# Nanobody design against a VOC domain-containing protein

The target is a VOC domain-containing protein from the Terrabacteria group.

Target sequence, possibly a single domain of the protein: MIKGINHIGMAVKSIDETLGLLSGIFGAKEIGRKAFPDIGQTSCLVVIGDSKYELMEPLGSEGIVPKFLAKNGEGFHHISLVSNDLDADCANLESHGVKIIARAGTTAFTHPKTTGGIVYEIEEIKG

Starting nanobody (the binder), numbered sequentially along the chain: QVQLQESGGGLVQPGGSLRLSCAASGTILRYTDNGWYRQAPGKERELVASISSIGSTYYAESVEGRFTISRDNVKNTLYLQMNSLKPEDTAMYYCRDHWFNSWGQGTQVTVSS

All structures and outcomes here are computed predictions, and real binding may differ.

## Trial 1: Binder position 58

With tryptophan in place of Tyr58, in CDR2, the design ranks about level with the starting nanobody. Tyrosine lies against target Ile125 and Lys126, whereas the larger ring keeps only Lys126, and binder Ile54 loses contact with target Gly4. The extra aromatic surface finds no new partner, and the starting design remains the current lead.

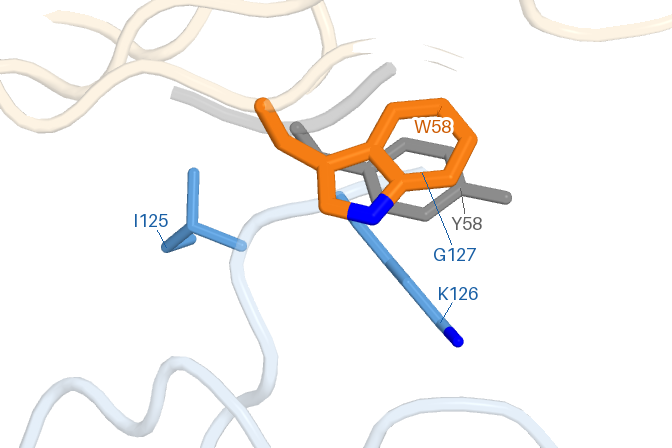
Tryptophan (orange) in place of binder Tyr58 (gray), with target Ile125, Lys126 and Gly127 (blue). Throughout, dashed lines are the polar contacts of just the one model drawn; a bond that most other predictions lack is treated as absent in the text.

## Trial 2: Binder position 53

Phenylalanine in place of Ser53, in CDR2, leaves the ranking essentially unchanged. A hydrogen bond to target Lys52 gives way to packing against the same residue. The binder also shifts, and its Asp33 loses a hydrogen bond to target Asn6 while its Ile54 leaves target Lys3 and Gly4. The new packing may offset these losses, but serine is retained.

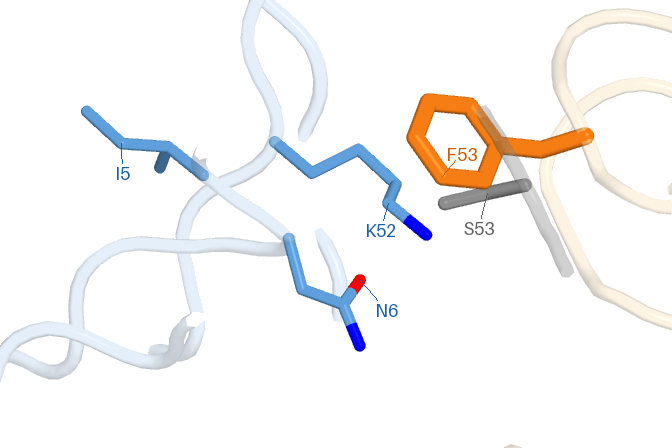
Phenylalanine in place of binder Ser53, with target Ile5, Asn6 and Lys52.

## Trial 3: Binder position 56

Asparagine in place of Ser56 is expected neither to help nor to hurt. This CDR2 serine only grazes target Lys3 and Ile125, and asparagine makes no consistent contact, so there is probably little at stake in the exchange. The mutation is not kept.

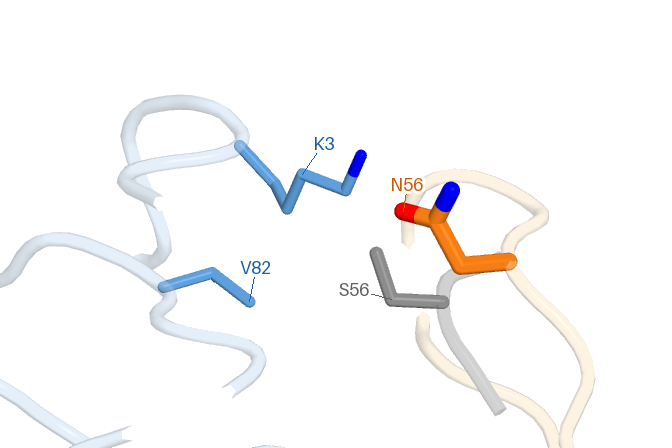
Asparagine in place of binder Ser56, with target Lys3 and Val82.

## Trial 4: Binder position 31

Arginine in place of Tyr31, in CDR1, is predicted to destabilize the complex severely. The tyrosine rests on target Ile31 and Val47, and its backbone hydrogen-bonds to target Lys52. With arginine the binder cannot be placed reliably, so no new contacts can be described. A flexible, positive side chain plausibly suits neither the hydrophobic patch nor the nearby lysine, and tyrosine stays.

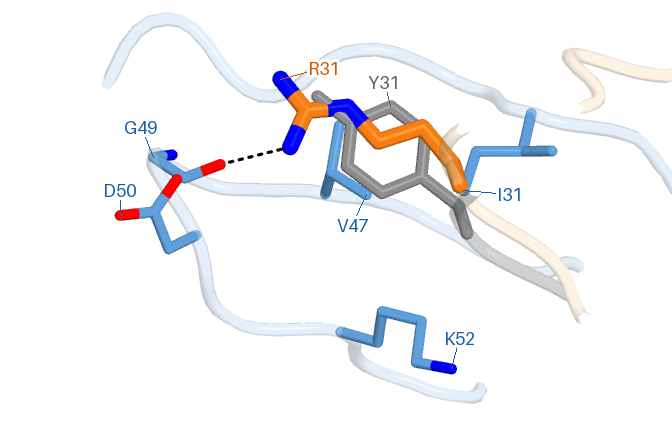
Arginine in place of binder Tyr31, with target Ile31, Val47, Gly49, Asp50 and Lys52.

## Trial 5: Binder position 31

Methionine in place of Tyr31 ranks worse than the current lead. Again, the prediction settles on no dependable binding orientation. Methionine is nonpolar and could in principle cover target Ile31 and Val47, so the two replacements together suggest that this patch needs the broad, rigid surface of a ring. The mutation is discarded.

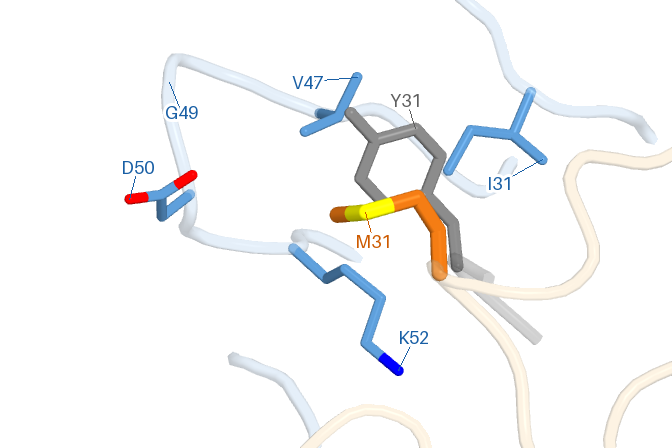
Methionine in place of binder Tyr31, with target Ile31, Val47, Gly49, Asp50 and Lys52.

## Trial 6: Binder position 32

The design with isoleucine in place of Thr32, in CDR1, comes out even with the current lead. Threonine brushes target Leu45 and Lys52, and isoleucine adds only a glancing contact with target Ile31. The hydrogen bond from binder Asp33 to target Asn6 disappears. The added hydrophobic surface seems too distant to pack firmly, and threonine is kept.

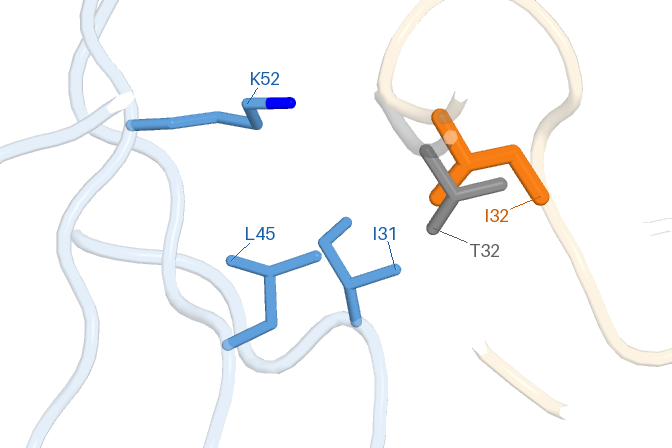
Isoleucine in place of binder Thr32, with target Ile31, Leu45 and Lys52.

## Trial 7: Binder position 101

Arginine in place of Asn101, in CDR3, is predicted to stabilize the complex. Asparagine has only marginal contact with target Lys34. Arginine hydrogen-bonds to that lysine through its backbone and lies against target Phe36, an aromatic partner well suited to its long chain and flat, positive tip.

The binder shifts as well. Its Ser56 reaches target Gly127, while its Asp33, Ser52 and Ile54 lose their contacts with target Asn6, Ile125 and Lys3, respectively. The new CDR3 contacts appear to outweigh these losses, and this design becomes the current lead.

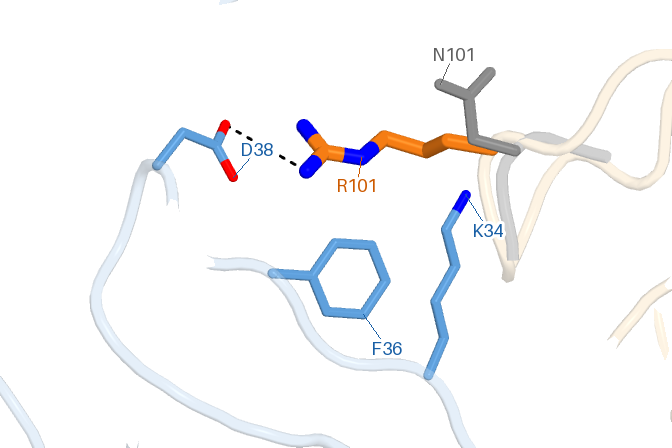
Arginine in place of binder Asn101, with target Lys34, Phe36 and Asp38.

## Trial 8: Binder position 99

Phenylalanine in place of Trp99, in CDR3, comes out ahead in the prediction. In the current lead, tryptophan sits against target Ser43, Leu45 and Glu54. Phenylalanine keeps the latter two and exchanges Ser43 for His7. Binder His98 also settles onto target Ile125, although binder Ser56 leaves target Gly127. The smaller ring may fit this strand surface more closely, and it is carried forward with Arg101.

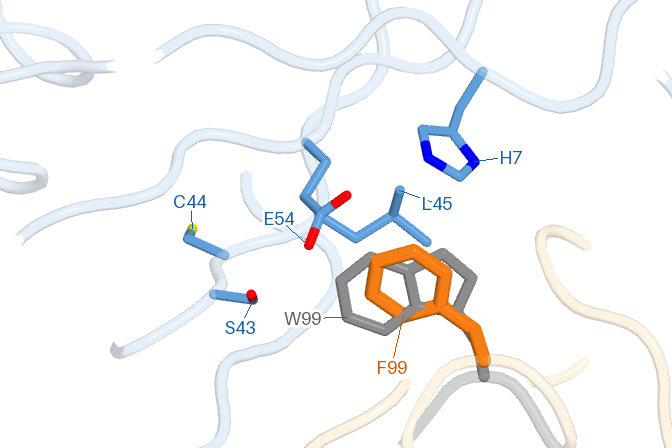
Phenylalanine in place of binder Trp99, with target His7, Ser43, Cys44, Leu45 and Glu54.

## Trial 9: Binder position 58

With isoleucine in place of Tyr58, the design ranks lower. Tyrosine packs along target Lys126, whereas isoleucine only skims Lys126 and Gly127, and binder His98 loses its contact with target Ile125. Since tryptophan is tolerated here, the short, branched side chain probably lacks the reach and flat face that a ring offers the lysine. Tyrosine is retained.

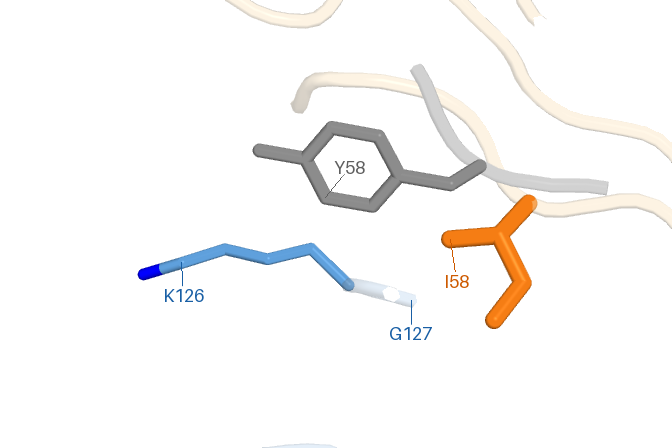
Isoleucine in place of binder Tyr58, with target Lys126 and Gly127.

## Trial 10: Binder position 99

Aspartate in place of Phe99 is expected to hurt. It keeps the contact with target Leu45 and forms a salt bridge with target Lys52, but gives up the ring's packing against target His7 and Glu54. Binder Phe100 gains contact with Leu45, while binder Ser53 loses its hydrogen bond to Lys52. The ion pair apparently cannot make up for losing the ring and placing a negative charge near Glu54, so phenylalanine stays.

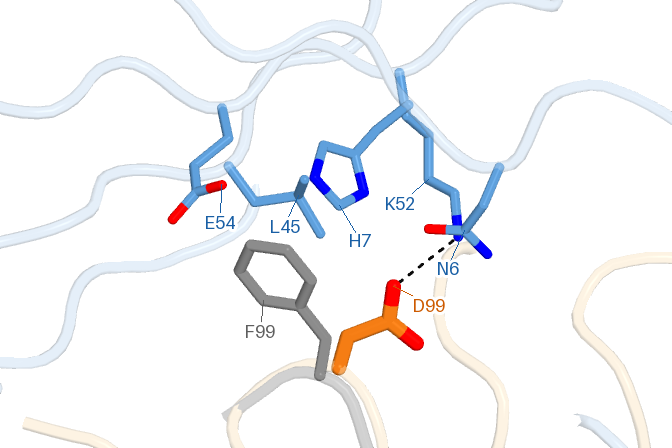
Aspartate in place of binder Phe99, with target Asn6, His7, Leu45, Lys52 and Glu54.

## Trial 11: Binder position 53

Alanine in place of Ser53 makes no appreciable difference to the ranking. Without the hydroxyl, the hydrogen bond to target Lys52 dwindles to a faint contact, while binder Arg101 gains a salt bridge with target Glu123. Either the serine's bond contributes little or the two changes cancel. The current lead is unchanged.

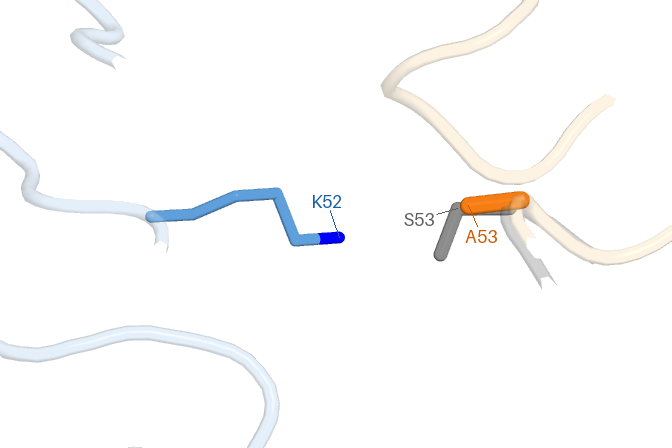
Alanine in place of binder Ser53, with target Lys52.

## Trial 12: Binder position 98

The design with glutamine in place of His98, in CDR3, ranks higher. Histidine rests against target Ile125, whereas glutamine hydrogen-bonds to target Glu123 and to the backbone of target Glu124. A flexible amide, able both to donate and to accept hydrogen bonds, suits this polar stretch of strand.

Binder Arg101 also forms a salt bridge with Glu123. That bridge appears in trial 11 without a net gain, so the glutamine's own bonds are the likelier explanation. Gln98 joins Phe99 and Arg101 in the current lead.

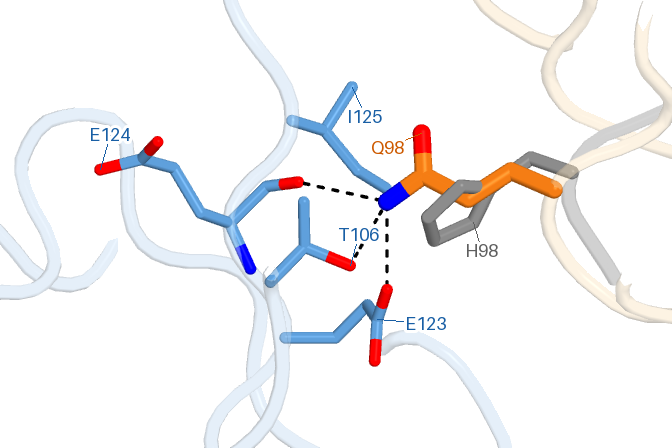
Glutamine in place of binder His98, with target Thr106, Glu123, Glu124 and Ile125.

## Trial 13: Binder position 53

Phenylalanine in place of Ser53, now tested on the current lead, comes out behind in the prediction. As in trial 2, packing against target Lys52 replaces the hydrogen bond, so the contacts do not explain the different outcome. Alanine also removes that bond without a penalty, which suggests that the ring's bulk may be harder to accommodate once CDR3 has changed. Serine stays.

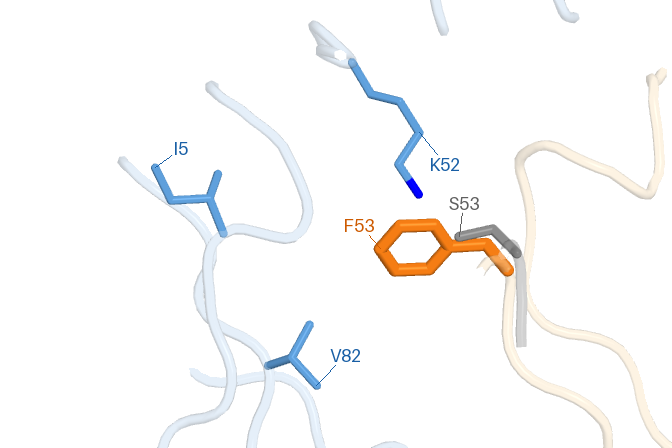
Phenylalanine in place of binder Ser53, with target Ile5, Lys52 and Val82.

## Trial 14: Binder position 26

With lysine in place of Gly26, in CDR1, the design ranks far worse. Glycine lightly touches target Ile31, Gly32 and Arg33, and lysine grazes only Ile31, while binder Phe100 gains contact with target Leu45. These small changes do not account for so large a drop. The loop may need glycine's backbone freedom, or a positive charge may be unwelcome near Arg33. The mutation is dropped.

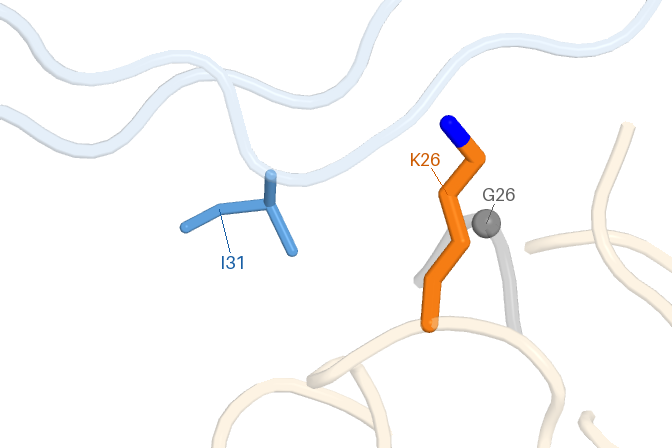
Lysine in place of binder Gly26, with target Ile31.

## Trial 15: Binder position 52

Phenylalanine in place of Ser52, in CDR2, is predicted to destabilize the complex substantially. Serine makes scant contact with target Ile125, whereas the ring presses against Ile125 and Lys126, and binder Tyr58 reaches target Gly127. However, binder Arg101 loses its backbone hydrogen bond to target Lys34. The added bulk may wedge against the target's terminal loop and unsettle CDR3, and it is not carried forward.

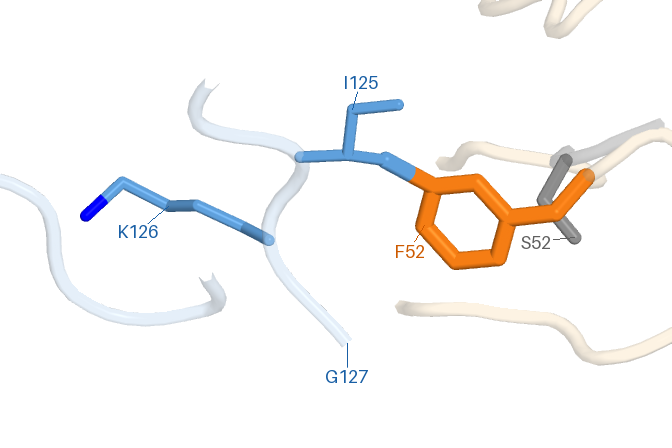
Phenylalanine in place of binder Ser52, with target Ile125, Lys126 and Gly127.

## Trial 16: Binder position 58

Phenylalanine in place of Tyr58 ranks on a par with the current lead. Both rings lie against target Lys126, so the hydroxyl appears dispensable. Taken with the tryptophan and isoleucine results, this points to the aromatic ring as the useful feature. Tyrosine remains in the design.

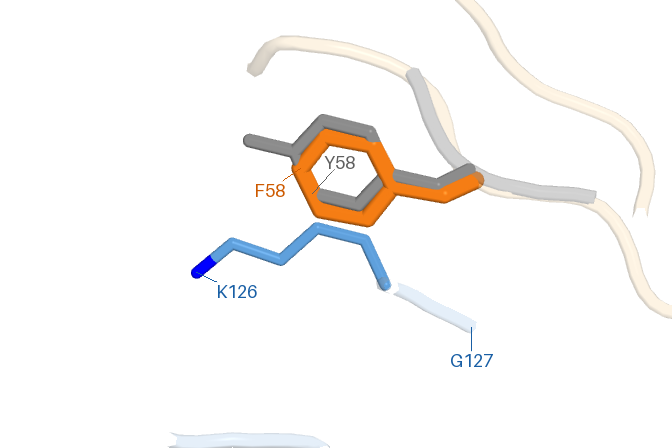
Phenylalanine in place of binder Tyr58, with target Lys126 and Gly127.

## Trial 17: Binder position 57

Isoleucine in place of Thr57, in CDR2, has no clear predicted effect. Each residue makes only a passing contact with target Gly127, so a more hydrophobic side chain probably has nothing to bury itself against. The mutation is not adopted.

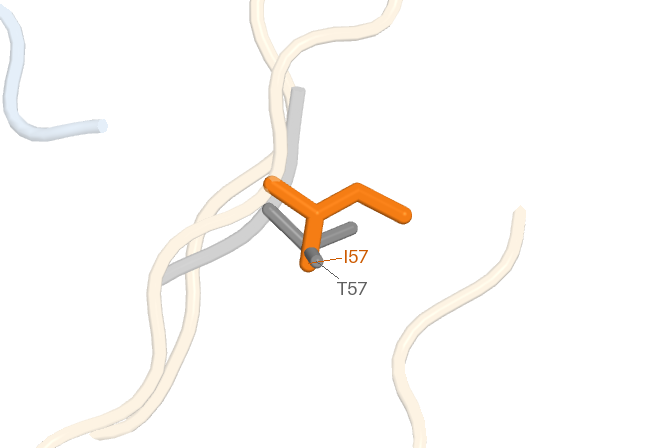
Isoleucine in place of binder Thr57, with no target residue close enough to be drawn.

## Trial 18: Binder position 52

With threonine in place of Ser52, the ranking holds steady. Serine's faint contact with target Ile125 is replaced by packing against target Gly127. The site seems to have room for an extra methyl group, though not for the ring of trial 15. Serine is kept.

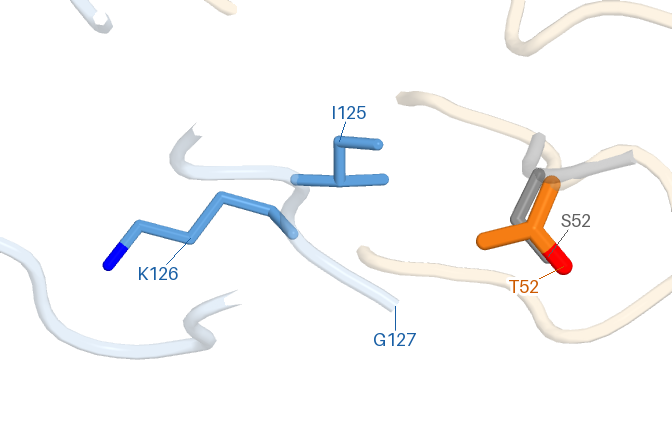
Threonine in place of binder Ser52, with target Ile125, Lys126 and Gly127.

## The final design

The best design is that of trial 12, with glutamine in place of His98, phenylalanine in place of Trp99 and arginine in place of Asn101. It ranks far higher than the starting nanobody, and its interface is predicted with confidence.

Final sequence: QVQLQESGGGLVQPGGSLRLSCAASGTILRYTDNGWYRQAPGKERELVASISSIGSTYYAESVEGRFTISRDNVKNTLYLQMNSLKPEDTAMYYCRDQFFRSWGQGTQVTVSS

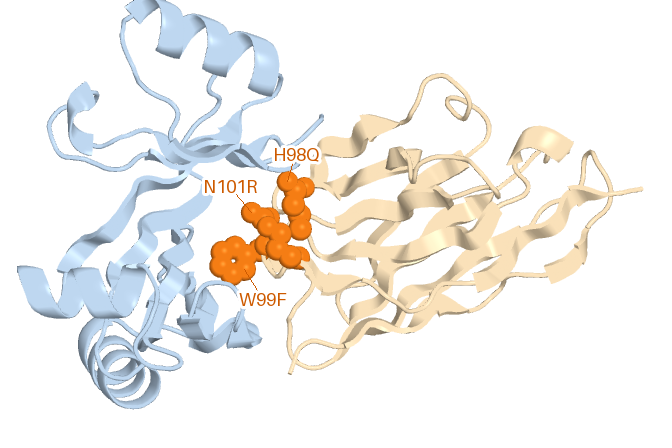
The final complex, with the target in pale blue, the binder in pale orange and the side chains that differ from the start as orange spheres.

## What the predictions favor

The predictions favor a CDR3 that combines aromatic packing with well-placed polar groups. Binder position 98 suits an amide that bonds to target Glu123 and the Glu124 backbone. Position 99 prefers a compact ring against target His7, Leu45 and Glu54. Position 101 suits arginine, which in the final model contacts target Phe36, hydrogen-bonds to Lys34 and Thr107, and pairs with Glu123. Binder Phe100 covers target Gly32 to Lys34, and binder Ser102 hydrogen-bonds to Lys34, although neither position is tested by mutation.

Outside CDR3, the predictions favor tyrosine at binder position 31, sharing target Ile31 with binder Ile28 and also covering target Val47. They favor an aromatic ring at position 58 against target Lys126, small residues at positions 52 and 53, and glycine at position 26. The mutations tried at positions 32, 56 and 57 make little difference.

The changes expected to hurt are removing the rings at binder positions 31, 58 or 99, introducing lysine at position 26, and adding a bulky ring at position 52 or, with the final CDR3, at position 53. On this target, a new salt bridge or extra packing is not enough by itself to improve the prediction.